# Redesigning an antibody Fv against a ketosteroid isomerase-related protein

The binder covers a largely helical surface of a ketosteroid isomerase-related protein from Ruaniaceae, along with parts of the neighbouring strands and loops. Arginines and acidic side chains mingle here with a few hydrophobic ones. All structures and binding effects below are computed rather than measured, and they may be mistaken.

Target sequence: MVSTSDPIERPQVEDSFFARYQRAWSECDIEGIVSMMTPDGVYEASFGPEPWGVRHVGRETIRAALEEMWRDPSRRSRHIYGDRFLLGDRGFSEWTSERTEPDGTTAVVHGADFYRFTDGLVAEKIAYRKVVG

Starting Fv: VH: EVQLQESGPSLVKPSQTLSLTCSVTGDPVDSFSSSWIRKFPGNKLEYMGYIDISGSTEYHPSLKSRISITRDTSKNQYYLQLNSVTTEDTATYYCARGTMEYWGQGTSVTVSS VL: DIVLTQSPATLSVTPGDSVSLSCRASQSIGELLHWYQQKSHESPRLLIKYASVRVSGIPSRFSGSGSGTDFTLSINSVETEDFGMYFCQQLYDEIDTFGGGTKLEIK

Folding the sequences together gives this model.
């Protein structure tokens, strides 16, 4: 218990806002994503060379990363989000990612995102994925 | 480029069901949220609802009891079904995709005896 | 429920005038507001997304500003092709709502 005197902390954002944010990700809506994040917001990708994957800090850095990630529509992954959970300034949900491989098959990966909200916006979106072996 | 085209009847009798089709070209129908919007006489717009990438739907509260939005990925189409129509459902109906940068041409529907 | 109030309901101007159209939200919606133009017999056209981001292909005389509850669409030097209806739309909750519209007409 870090930030509240009440036993059950009210959510920092409404579920409808959380759903809208996830929809922006599912639809590759870059301006929507950055508009719903704090100016110093953090996005950690679920894969990368560091223990935390790849960390992007700030709206401009996140925008540039997403522009590069989604430059070629034919290589975009299709993200389907599960249930949303909110408690205080934290949130999480699971997801399934589908991508069509060059050979025409579908690769499926499961993952989860952990969120922090500040001032009604997304301050952190920290992604994890299952390693498919 | 994504293109959308509405089709369906231009006249429906009160108490019947209005059924409209949106045909999508340029992208798979399940790659973006797919919406229905209508414009009433008098230039008022109403966002009726959507079906998202996962197939989950959300509807305008005033329509929840009588609206259905569905899709068929093999035909690359999505559909509006509005039950128990009245003359107040007379409007131009539009389909739209994504952040609503793509709209169909609209189809005029009159509900009249 | 989030209510969007657009004013004025009608704005009569001469080509070349600069104008501002207002959209006011009943609660804060951050920057989650779009502006649309609809000319007679046409589908709505997205002009400005997320309060201030002009859509590609929209003339630079259109600009959007505001956040929270008060939003403005500005048109510098109105052209004859600009006459028609203008709508704002909030994106804050699951089901978007539109304002009542502002009609821009020739004086």

Binder residues carry the prefix VH or VL and are numbered sequentially along each chain, without an antibody numbering scheme. Unprefixed residues belong to the target. Each step alters the template, meaning the best design so far, and is compared with it.

## Step 1: VH D30E and VL L32F

Carrying VH D30E and VL L32F, the binder is probably far weaker than the template. In CDR-H1, VH D30 forms a salt bridge and a backbone hydrogen bond with target R78, whereas the longer glutamate only grazes it. In CDR-L1, phenylalanine meets F17 and M36 as leucine does. Elsewhere, VH S54 loses I80 and VL Y92 loses F17. Poorer pairing with R78 or crowding by the ring could be responsible, and both changes are dropped.

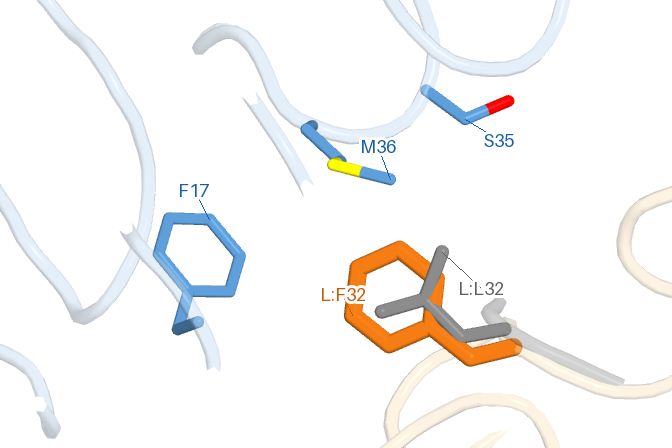
VL L32F beside target F17, S35 and M36, with the old side chain gray, the new one orange and target residues blue. Here and below, any dashes link polar atoms that lie close in one sampled model; the text counts only contacts that most of the models share.

## Step 2: VH T99S and VL D93G

With VH T99S and VL D93G applied, binding is presumably enhanced. Serine in CDR-H3 gives up the threonine's contact with D29. Glycine in CDR-L3 loses a backbone hydrogen bond to R20 and only brushes S16. Lost contacts do not explain a gain, though removing a negative charge near target E14 and D15, or freeing the loop, might help. Neither change can be credited alone, and both enter the template.

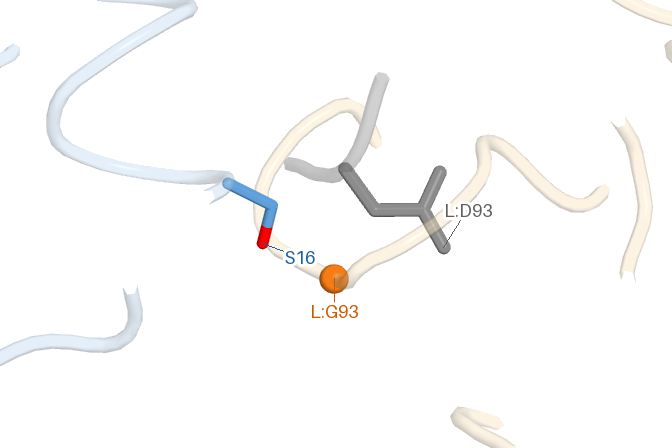
VL D93G with target S16.

## Step 3: VH S99H and VL Y92F

One would expect the variant with VH S99H and VL Y92F to bind about as tightly as the template. Unlike the serine, histidine reaches E27 and D29 and hydrogen bonds to the E27 backbone. In CDR-L3, the ring stays against F17 without its hydroxyl. The added contacts bring no evident net benefit, so the template stays.

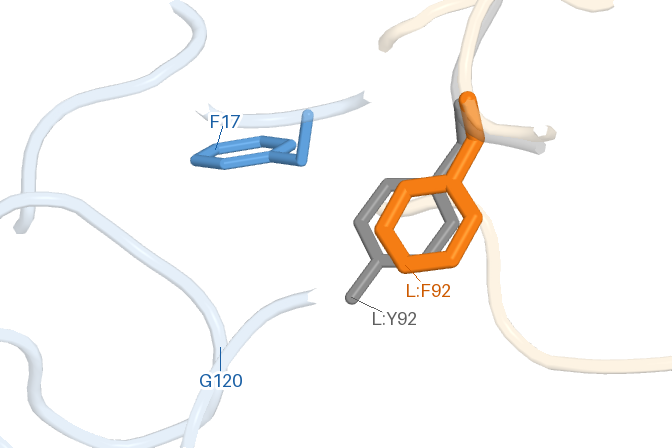
VL Y92F with target F17 and G120.

## Step 4: VH D52W and VL Y50R

In the presence of VH D52W and VL Y50R, predicted binding is greatly diminished. In the template, VH D52 of CDR-H2 lies at the fringe of R23, while VL Y50 of CDR-L2 hydrogen bonds to D29 and lies across D29, E31, G32 and S35. The variant cannot be placed reliably on the target, so its contacts are unknown. Tryptophan's bulk or the loss of the tyrosine could be at fault, and neither change is kept.

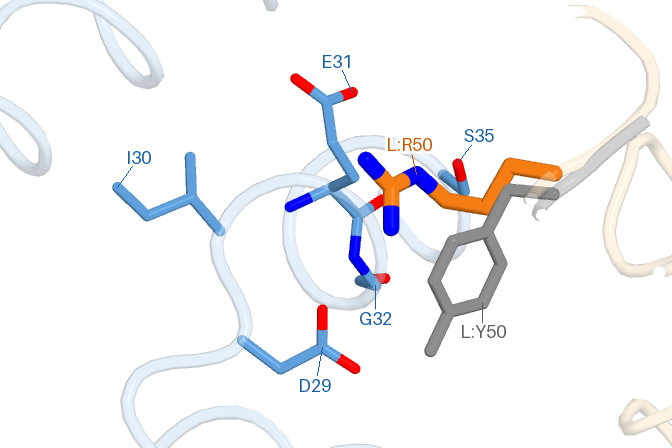
VL Y50R, laid onto the template's pose, with target D29, I30, E31, G32 and S35.

## Step 5: VL G30H

Modelled binding with VL G30H improves. The CDR-L1 glycine has no lasting contact, but histidine hydrogen bonds to the backbone of D119 and rests against L121. Nearby, VL L32 gains S35, and VL Y92 gains a hydrogen bond to the G120 backbone. A polar ring seems well suited to this edge, where exposed backbone adjoins a hydrophobic side chain. The histidine joins the template.

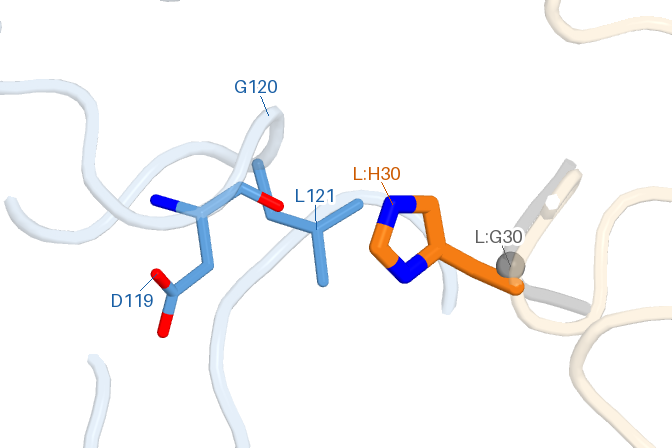
VL G30H with target D119, G120 and L121.

## Step 6: VL L91Q and VL D96Y

Carrying VL L91Q and VL D96Y, the binder is probably about as strong as the template. Glutamine keeps the leucine's backbone hydrogen bond to R20 but not its packing. Tyrosine trades the salt bridge with R20 for packing against it and a hydrogen bond to R23, while VL E94 gains a backbone hydrogen bond to R20. These CDR-L3 exchanges may cancel out, and they are not retained.

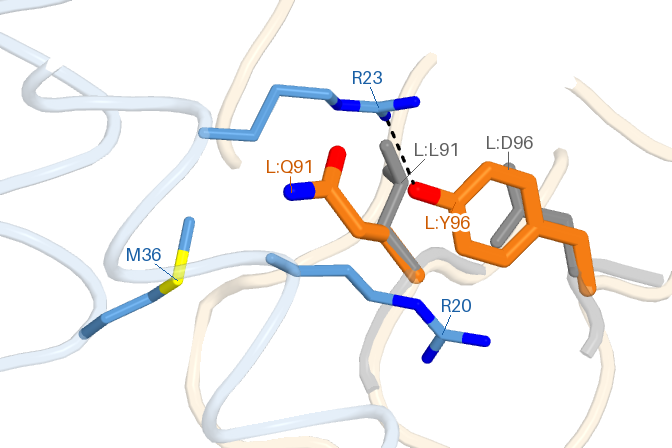
VL L91Q and VL D96Y with target R20, R23 and M36.

## Step 7: VH F32L and VL Y50L

With VH F32L and VL Y50L applied, binding is presumably reduced. In CDR-H1, leucine engages E27 more fully than phenylalanine does. The VL leucine keeps E31 and S35 but loses G32 and D29, including the hydrogen bond. VH S99 bonds to D29 instead, apparently without compensating. The missing tyrosine is a plausible cause, although the pair cannot establish that. The template stands.

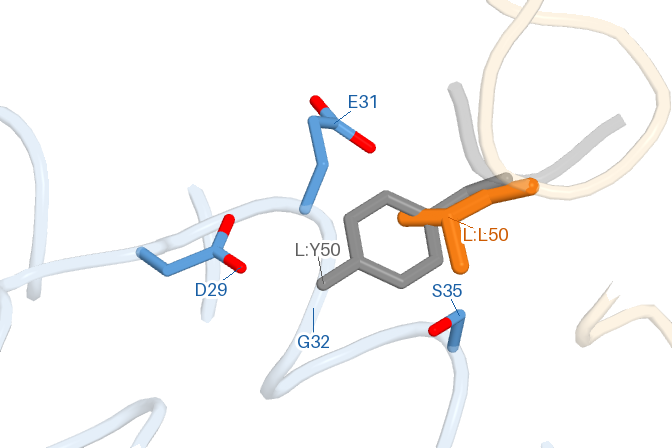
VL Y50L with target D29, E31, G32 and S35.

## Step 8: VL Y50N

One would expect the VL Y50N variant to bind more weakly than the template. Of the tyrosine's partners, asparagine retains only S35, and the variant falls short despite a new salt bridge from framework residue VL K49 to D29. This lone change suggests that polarity is not enough: the site seems to need a broad ring that covers the helix and carries a hydroxyl out to D29. Tyrosine stays.

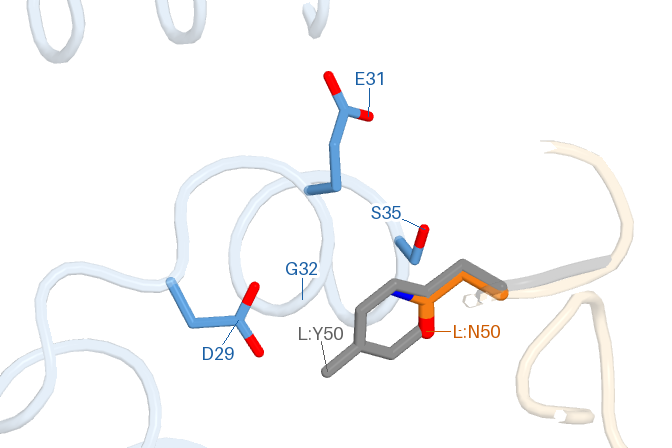
VL Y50N with target D29, E31, G32 and S35.

## Step 9: VH Y50W and VH I53R

In the presence of VH Y50W and VH I53R, both in CDR-H2, predicted binding is essentially unaffected. Tryptophan lies against A19 and R23 but lacks the tyrosine's hydrogen bond to R23. Arginine exchanges packing with S26 and I80 for a hydrogen bond to the S26 backbone, bringing its positive charge near R78. Contacts also shift elsewhere, including the loss of the backbone bond between VH D30 and R78 and new CDR-L3 backbone bonds to S16 and R20. Gains and losses seem balanced, and the template is unchanged.

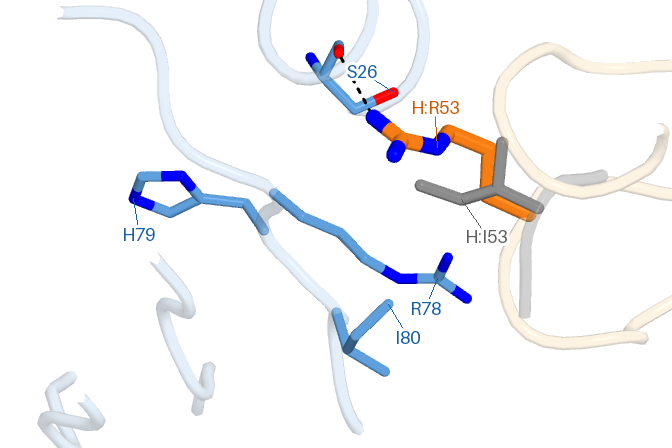
VH I53R with target S26, R78, H79 and I80.

## Step 10: VL L91Q and VL E94S

Modelled binding with VL L91Q and VL E94S holds. This time the glutamine only skims R20 and R23, losing the leucine's hold on R20. Serine removes a negative charge near E14 and makes a backbone hydrogen bond to R20, while VH S33 gains contact with R23. One change may offset the other, and neither is adopted.

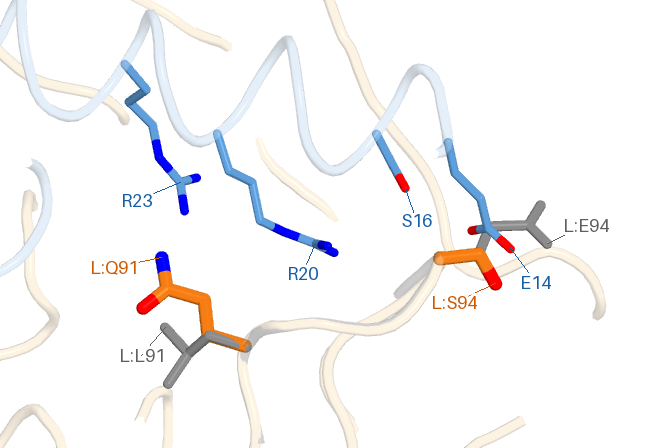
VL E94S and VL L91Q with target E14, S16, R20 and R23.

## Step 11: VH S31R and VH M100G

Carrying VH S31R and VH M100G, the binder is probably much like the template in strength. In CDR-H1, serine just reaches R78, and arginine makes only glancing contact with E27 and R78. VH position 100, in CDR-H3, engages the target with neither residue, though VH S99 gains a hydrogen bond to D29. Both positions seem peripheral, and the template stays.

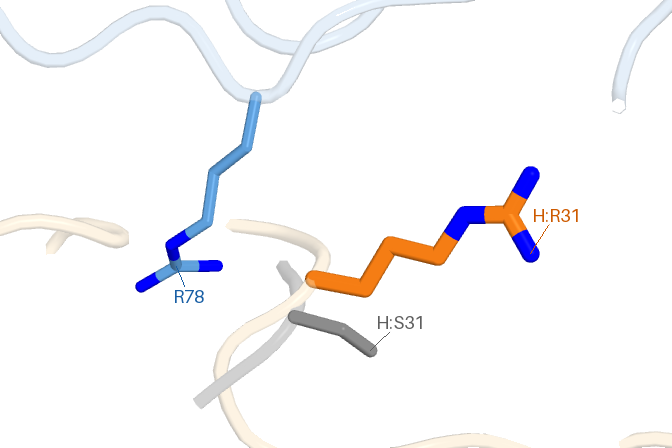
VH S31R with target R78.

## Step 12: VH E58H

With VH E58H applied, binding is presumably maintained. Histidine removes a CDR-H2 negative charge near D15 and lightly touches A19 and R84. CDR-L3 gains backbone bonds to S16 and R20, and VH S33 meets R23, but VL L91 loses its packing with R20. Any repulsion from D15 seems to cost little, and glutamate remains.

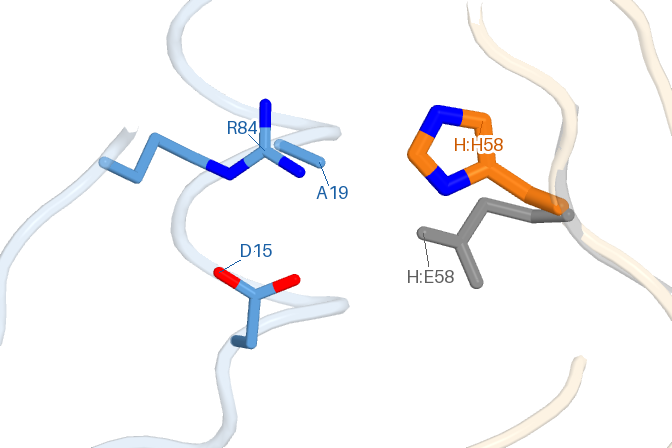
VH E58H with target D15, A19 and R84.

## Step 13: VH S54V

One would expect the VH S54V variant to bind about as tightly as the template. Valine sits against I80, which the serine now only brushes, but neighbouring VH I53 loses its own contact with I80. The hydrophobic contact appears merely to move along CDR-H2, and the change is set aside.

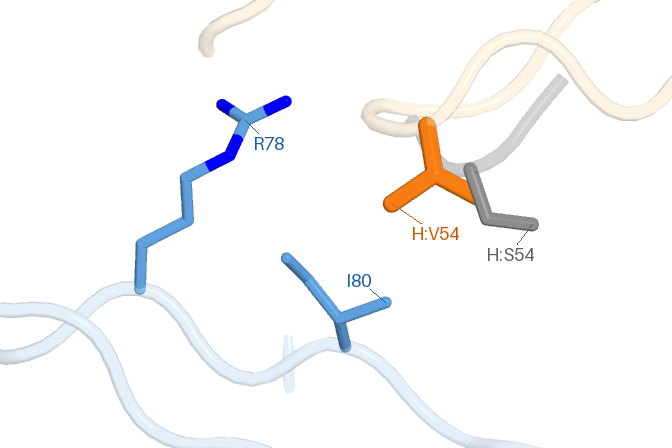
VH S54V with target R78 and I80.

## Step 14: VH E58D and VL L91V

In the presence of VH E58D and VL L91V, predicted binding appears unaffected. The shorter aspartate withdraws its charge from D15 and finds no new partner. Valine preserves the backbone hydrogen bond to R20 but loses the leucine's packing. Both effects may be small, and the template is retained.

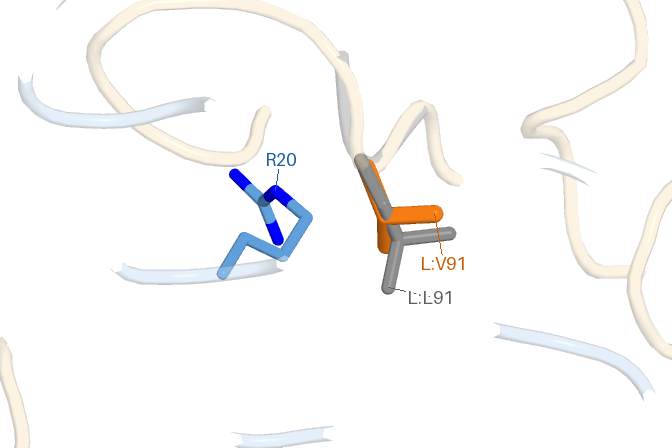
VL L91V with target R20.

## VH T99S, VL D93G and VL G30H together

The best design is the template from step 5, which carries these three changes. It is predicted to bind far better than the starting Fv, and its interface is modelled with confidence.

Final Fv: VH: EVQLQESGPSLVKPSQTLSLTCSVTGDPVDSFSSSWIRKFPGNKLEYMGYIDISGSTEYHPSLKSRISITRDTSKNQYYLQLNSVTTEDTATYYCARGSMEYWGQGTSVTVSS VL: DIVLTQSPATLSVTPGDSVSLSCRASQSIHELLHWYQQKSHESPRLLIKYASVRVSGIPSRFSGSGSGTDFTLSINSVETEDFGMYFCQQLYGEIDTFGGGTKLEIK

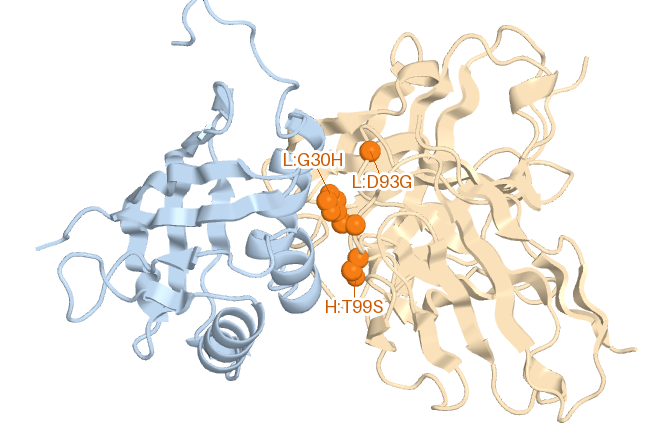
The final complex, with the target pale blue, the binder pale orange and side chains that differ from the start as orange spheres.

## What the target wants from a binder

The predictions favor tyrosine at VL 50, spanning target D29 to S35, and histidine at VL 30, reaching the D119 backbone and L121. They also favor the small pair VH S99 and VL G93. The modelled interface further rests on hydrophobic VL L32 and aromatic VL Y92 around F17, and on VH D30 and VH S33 hydrogen bonding to R78 and E27.

Around R20, R23 and I80, several side chains serve about equally, and neither extra contacts nor relief of like charges reliably improves predicted binding. The clearest thing to avoid is replacing VL Y50: every variant without it fares worse, though only asparagine is tested alone. VH D30E, VL L32F and VH D52W also warrant caution, since each enlarges a side chain and belongs to a pair predicted to bind far more weakly.